The target is arsenate reductase from Alphaproteobacteria.

Target sequence: MQIFHNPRCSKSRETLNIIIENNIKHNINLYLENPLSVEEIRIIIKKLDTTANNIIRKNEDIYKKLNLKDADEETLIKKISENPILLERPIVVKGNKAIIGRPPENVKILF

Starting binder sequence: QSEEERKEAYRIFFRFRDKVFDRLMEIKEKEEIYEVLKIYLEGAEEAKDKVNLKHYYEAFEFFVSVAKEYISEEKIKELKERLEELIKKQ

The predicted pose of the binder on its target:
Amino acid sequence: MQIFHNPRCSKSRETLNIIIENNIKHNINLYLENPLSVEEIRIIIKKLDTTANNIIRKNEDIYKKLNLKDADEETLIKKISENPILLERPIVVKGNKAIIGRPPENVKILF
Amino acid sequence: QSEEERKEAYRIFFRFRDKVFDRLMEIKEKEEIYEVLKIYLEGAEEAKDKVNLKHYYEAFEFFVSVAKEYISEEKIKELKERLEELIKKQ
């Protein structure tokens, strides 16, 4: 199990706490320090069964500066890779499945 | 160790981790940052028979990433080695 984690985010911390408390073997990816590649983002989107539009944080100043409201899927993926703050968090991956820890209890689906 | 004692030990870790993080975000003094990280390692030593210290180590790496502009690599290495030694003894 891998968690794409932002320690500054309370829901990311709460999700990690559930993983730890349940003794689940995991790796932490600090994606703000180690940005995801375009290909890694495509894989995550597929595992989430969603779109880039559903995982991009629209309340960020950089989202507005880049005028991403009407951008296509590939443009959104590229901009998330270049600007990792744009990635919704936390994302938890196990095998071919992923969830967004919002609410944090969603991670239990992967247990 | 009872399940209630285990849950309490992890609750203590979660609170301590978050308190240390908040403290590191407040302070701008190099000496105070080093002291806060030393207190964190003392907490890890107190927890060694109660929790898996890998969780302390993972949080420590994040603290280093936040604090590295204010603390020397030599001091970071010292603290990291102390924590690694505690983990080996667990």

All structures and outcomes here are computed predictions, not measurements.

## Position 18

The first candidate changes D to N at position 18 and is predicted to weaken binding. The binder's D18 forms a salt bridge with target R13, whereas the similarly sized but neutral asparagine only grazes it. The lost charge pairing is the likely cost, and the starting design remains the running best.

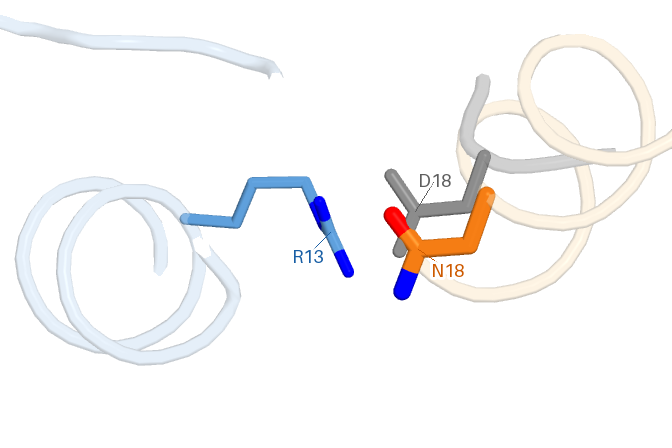
D to N at position 18 beside target R13, with the old side chain gray, the new one orange and target residues blue. These views use one predicted model apiece and draw its polar contacts as dashes; the text goes by what most predictions agree on, which may be fewer bonds.

## Positions 14 and 65

Substituting F to L at position 14 and S to Y at position 65 is expected to reduce affinity sharply. In the running best, F14 rests against target N17 and I20, and S65 hydrogen-bonds to target E33. The candidate cannot be placed reliably on the target, so its contacts offer no explanation.

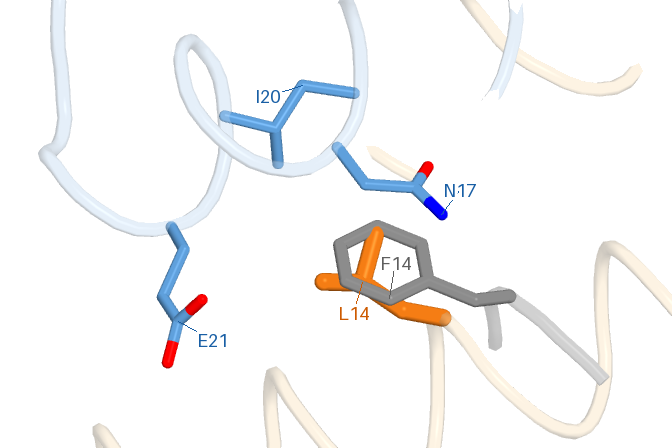
F to L at position 14, near target N17, I20 and E21.

## Positions 14 and 18

With F to Y at position 14 and D to E at position 18, predicted binding is much weaker. One substitution adds a hydroxyl to the ring lying against target I20; the other lengthens the acid paired with target R13. Either could disturb the fit, but the modelled arrangement is too uncertain to tell.

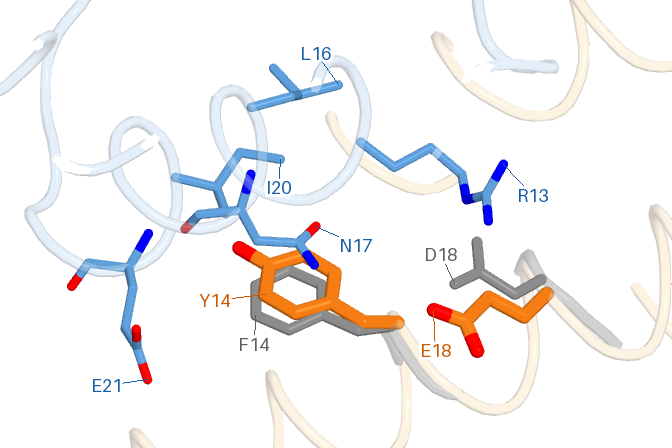
F to Y at position 14 and D to E at position 18, overlaid on the earlier pose near target R13, N17 and I20.

## Position 80

Changing K to R at position 80 leaves expected affinity about the same and is not kept. This site lies in the binder's fourth helix, where neither side chain makes lasting contact with the target.

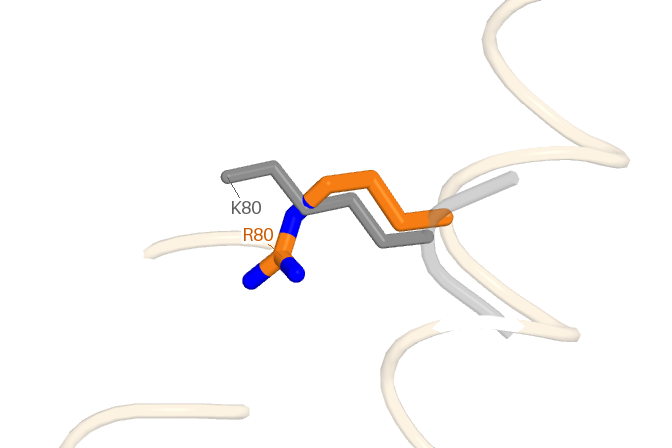
K to R at position 80, with no target residue nearby.

## Positions 14 and 21

This candidate pairs F to V at position 14 with F to Y at position 21 and is predicted to weaken binding greatly. Both original rings project from the first helix, F14 onto target N17 and I20, and F21 onto target R8. Valine may be too short to replace a ring, although no dependable pose supports that inference.

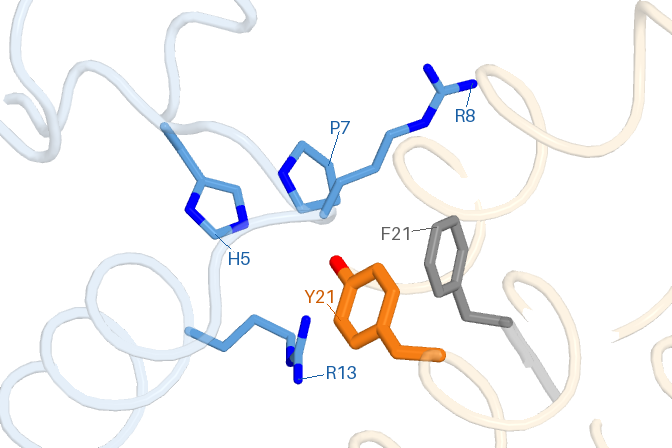
F to Y at position 21, near target H5, P7, R8 and R13.

## Positions 21 and 62

Together, F to L at position 21 and F to Q at position 62 are expected to enhance affinity greatly. Where binder F21 leaned on target R8, L21 lightly brushes target P7 and R13. In the third helix, Q62 preserves the old ring's contact with target P7 while also lying against target H5 and hydrogen-bonding to it.

Elsewhere, binder Y10 gains contact with target E21, and binder E58 gains a hydrogen bond to target H26. However, binder S65 loses its bond to target E33, and binder R17 approaches the like-charged target R13. An amide plausibly suits the polar H5 better than a phenyl ring does, but neither substitution is tested alone. Both enter the running best.

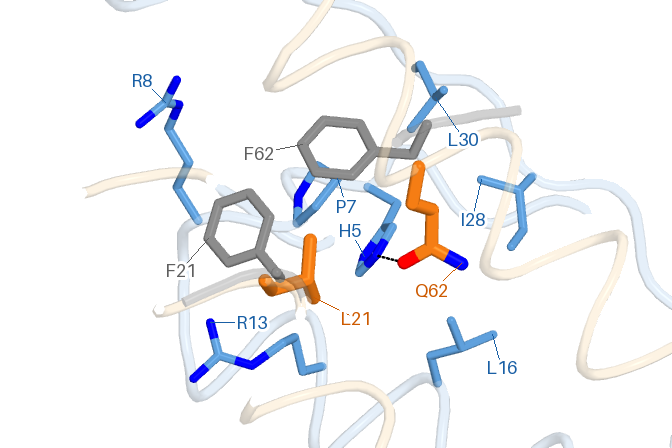
F to L at position 21 and F to Q at position 62, near target H5, P7, R8 and R13.

## Positions 58 and 62

Predicted affinity falls with E to K at position 58 and Q to G at position 62. Like the glutamate, K58 touches target I28 and hydrogen-bonds to target H26, though now to its backbone. Glycine gives up the bond to target H5 and only skims target P7 and L30, while binder V66 loses hold of target R8. Removing the amide may matter, as may glycine's tendency to loosen helices.

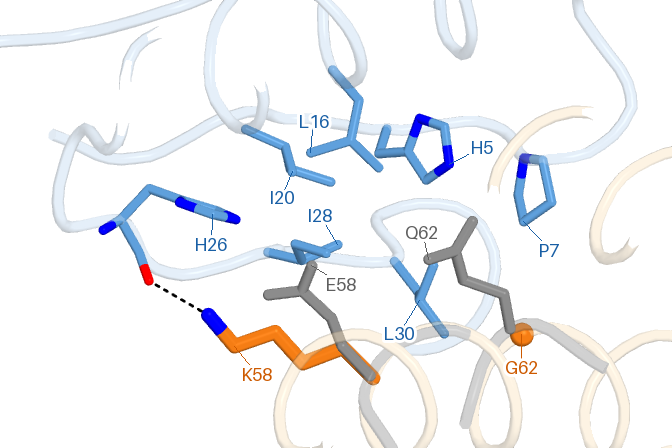
E to K at position 58 and Q to G at position 62, near target H5, P7, H26 and I28.

## Positions 14 and 58

Combining F to Y at position 14 with E to P at position 58 is expected to reduce affinity substantially. Binder Y14 keeps contact with target N17 but loses target I20. Proline forfeits the hydrogen bond to target H26, scarcely reaches target I28 and may distort the third helix. New contacts elsewhere apparently cannot compensate.

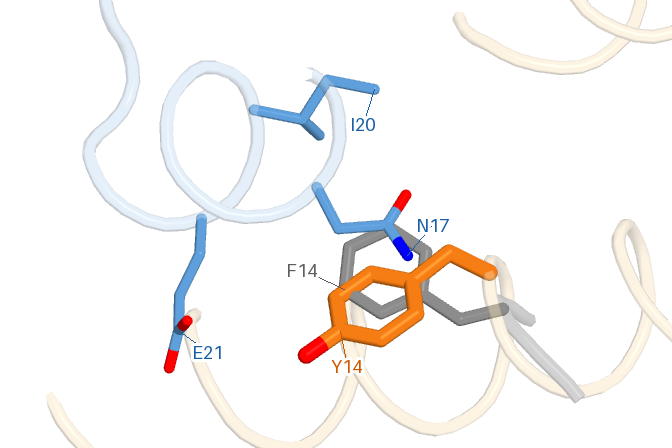
F to Y at position 14, near target N17, I20 and E21.

## Positions 18 and 51

Here D to N at position 18 joins V to I at position 51, and the pair is predicted to strengthen binding. Position 51, in a loop, has no stable target contact before or after. Position 18 again loses its salt bridge to target R13, but now binder D22 takes it over. Binder L21 also settles against that arginine, and binder R17 no longer crowds it.

This replacement pairing may explain why a substitution that hurt the starting design is acceptable here, though I51 could contribute indirectly. The candidate becomes the running best.

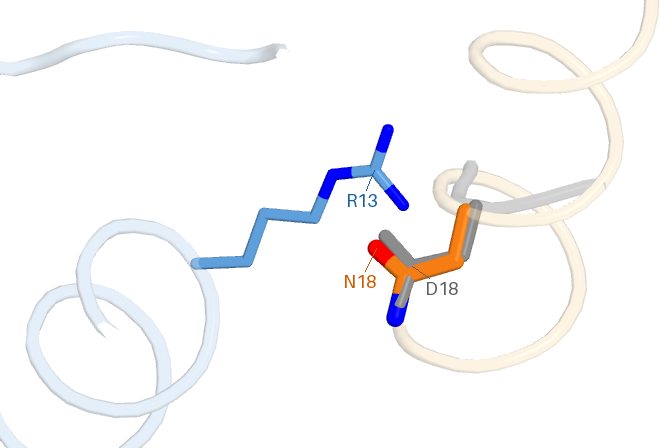
D to N at position 18, beside target R13.

## Position 10

Changing Y to K at position 10 is predicted to weaken binding markedly. The tyrosine, in the first helix, covers target I20 and E21 and hydrogen-bonds to target N23. Lysine retains only the hydrogen bond, and binder H55 also loses contact with target I20. The ring's broad surface therefore seems to be what matters.

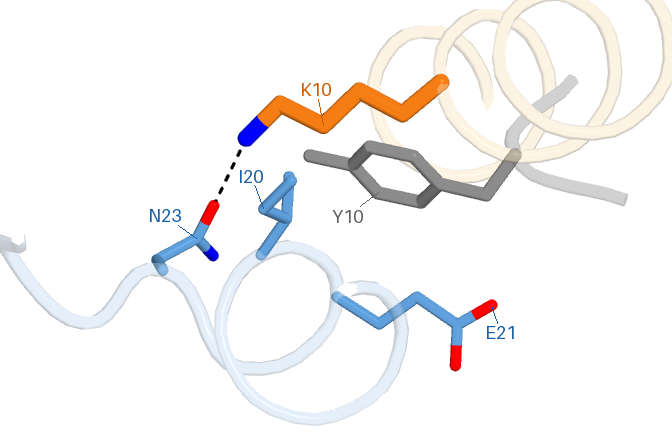
Y to K at position 10, near target I20, E21 and N23.

## Positions 14 and 65 revisited

On the current running best, F to L at position 14 with S to Y at position 65 again brings a large drop in expected affinity. L14 meets the same target residues as F14, and Y65 extends beyond target E33 to P7, L30 and L32. Yet binder Y10, H55 and K68 lose contact with target E21, I20 and E33, respectively. Added bulk at one site may unsettle the others, or leucine may fill the ring's space poorly.

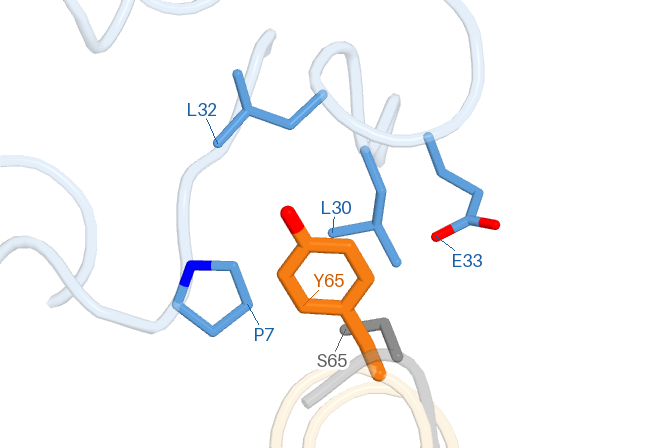
S to Y at position 65, near target P7, L30, L32 and E33.

## Positions 17 and 22

The candidate with R to H at position 17 and D to T at position 22 is predicted to bind far more weakly. Binder R17 had hydrogen-bonded to target N17, and binder D22 had paired with target R13. Histidine has less reach and threonine has no charge, so both interactions may suffer, but no trustworthy pose emerges.

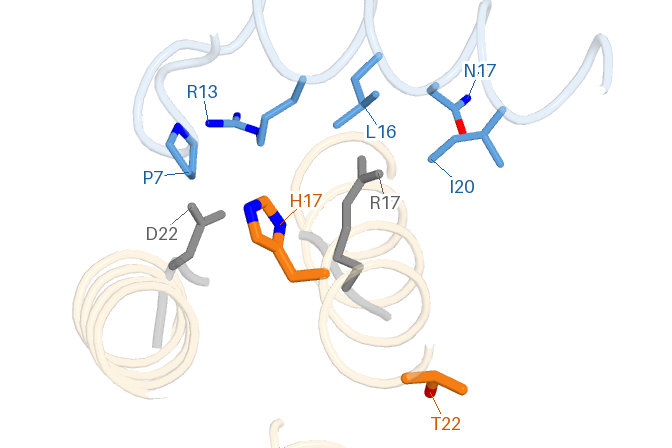
R to H at position 17 and D to T at position 22, near target R13 and N17.

## Position 30

Substituting K to E at position 30 is expected to enhance affinity. Neither residue, in the second helix, engages the target steadily, so contacts do not explain the gain. The charge reversal might act through longer-range electrostatics or the binder's own fold. E30 joins the running best.

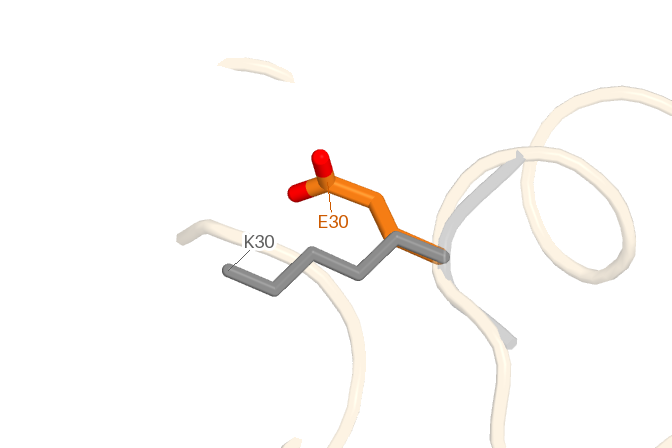
K to E at position 30, with no target residue nearby.

## Positions 33 and 61

Predicted binding is essentially unchanged by I to V at position 33 and E to L at position 61. Position 33, in the second helix, stays out of the interface, and either side chain at 61 merely brushes target L30. Neither substitution is kept.

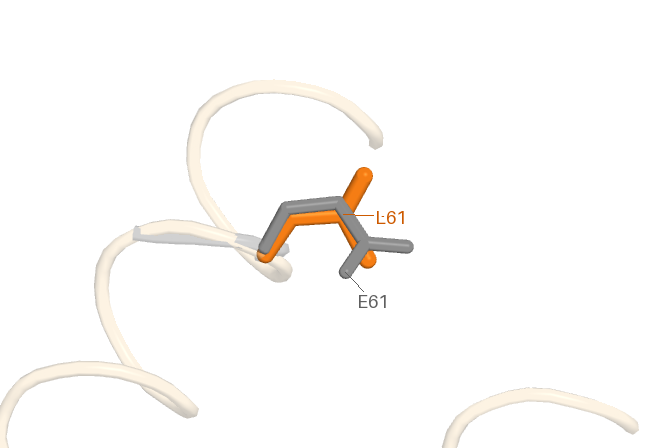
E to L at position 61, with no target residue close enough to draw.

## Positions 61 and 73

Pairing E to L at position 61 with E to K at position 73 leaves expected affinity much as it was. Contact with target L30 remains marginal, and position 73, in the fourth helix, finds no lasting partner with either charge. The running best stands.

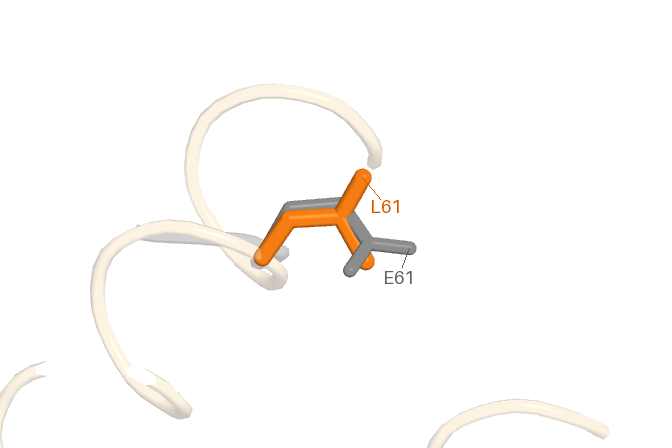
E to L at position 61, shown without target residues.

## Position 63

Changing F to M at position 63 makes little difference to predicted binding and is not retained. Although adjacent to binder Q62, neither side chain holds on to the target. As in the previous two candidates, binder Y10 loses contact with target E21 at no evident cost.

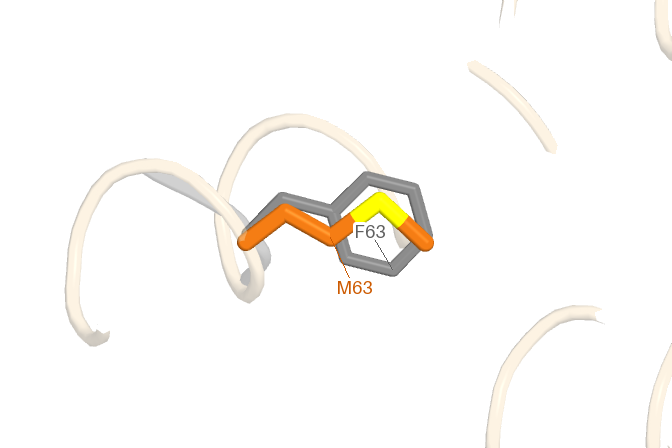
F to M at position 63, with no target residue nearby.

## Position 70

With Y to H at position 70, expected affinity holds about level. Neither ring at this loop site touches the target consistently, and the running best is unchanged.

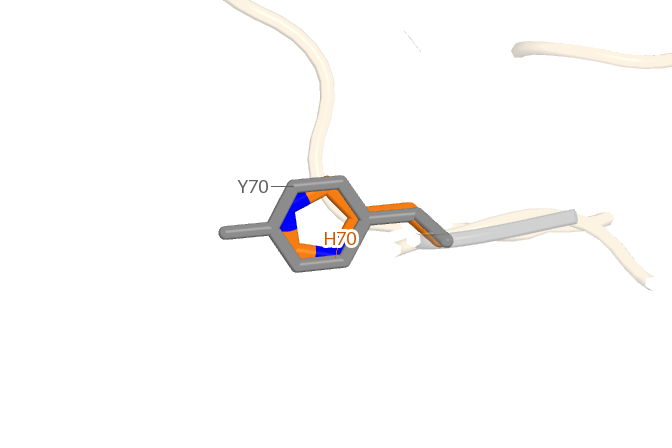
Y to H at position 70, with no target residue nearby.

## What the predictions favor

The overall best design carries D to N at position 18, F to L at position 21, K to E at position 30, V to I at position 51 and F to Q at position 62. It is predicted to bind far more strongly than the starting design.

Final sequence: QSEEERKEAYRIFFRFRNKVLDRLMEIKEEEEIYEVLKIYLEGAEEAKDKINLKHYYEAFEQFVSVAKEYISEEKIKELKERLEELIKKQ

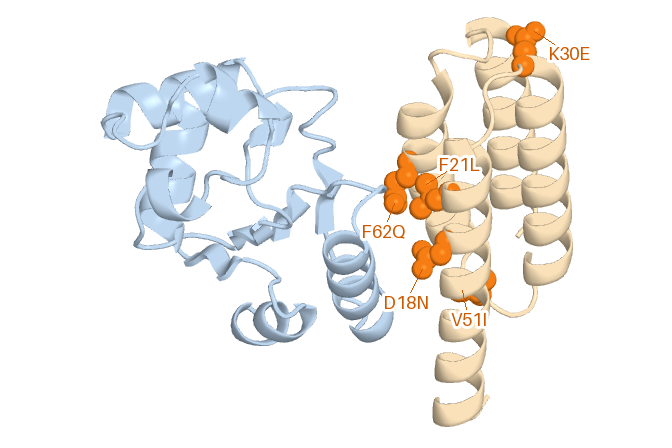
The final complex, with the target pale blue, the binder pale orange and the substituted side chains as orange spheres.

The binder's first and third helices carry the interface. On the first, the predictions favor aromatic Y10 and F14 over target I20, a long hydrogen-bond donor at 17 for target N17, and leucine at 21 with an acid at 22 for target R13. On the third, they favor H55 against target I20, glutamate at 58 for target H26 and glutamine at 62 for target H5, with small S65 and positive K68 beside target E33.

They argue against removing the ring at 10, leaving target R13 without an acidic partner, or putting glycine or proline on the third helix's binding face. Every candidate that replaces F14 is also predicted to bind much more weakly, although, as with glycine and proline, a second substitution is always present.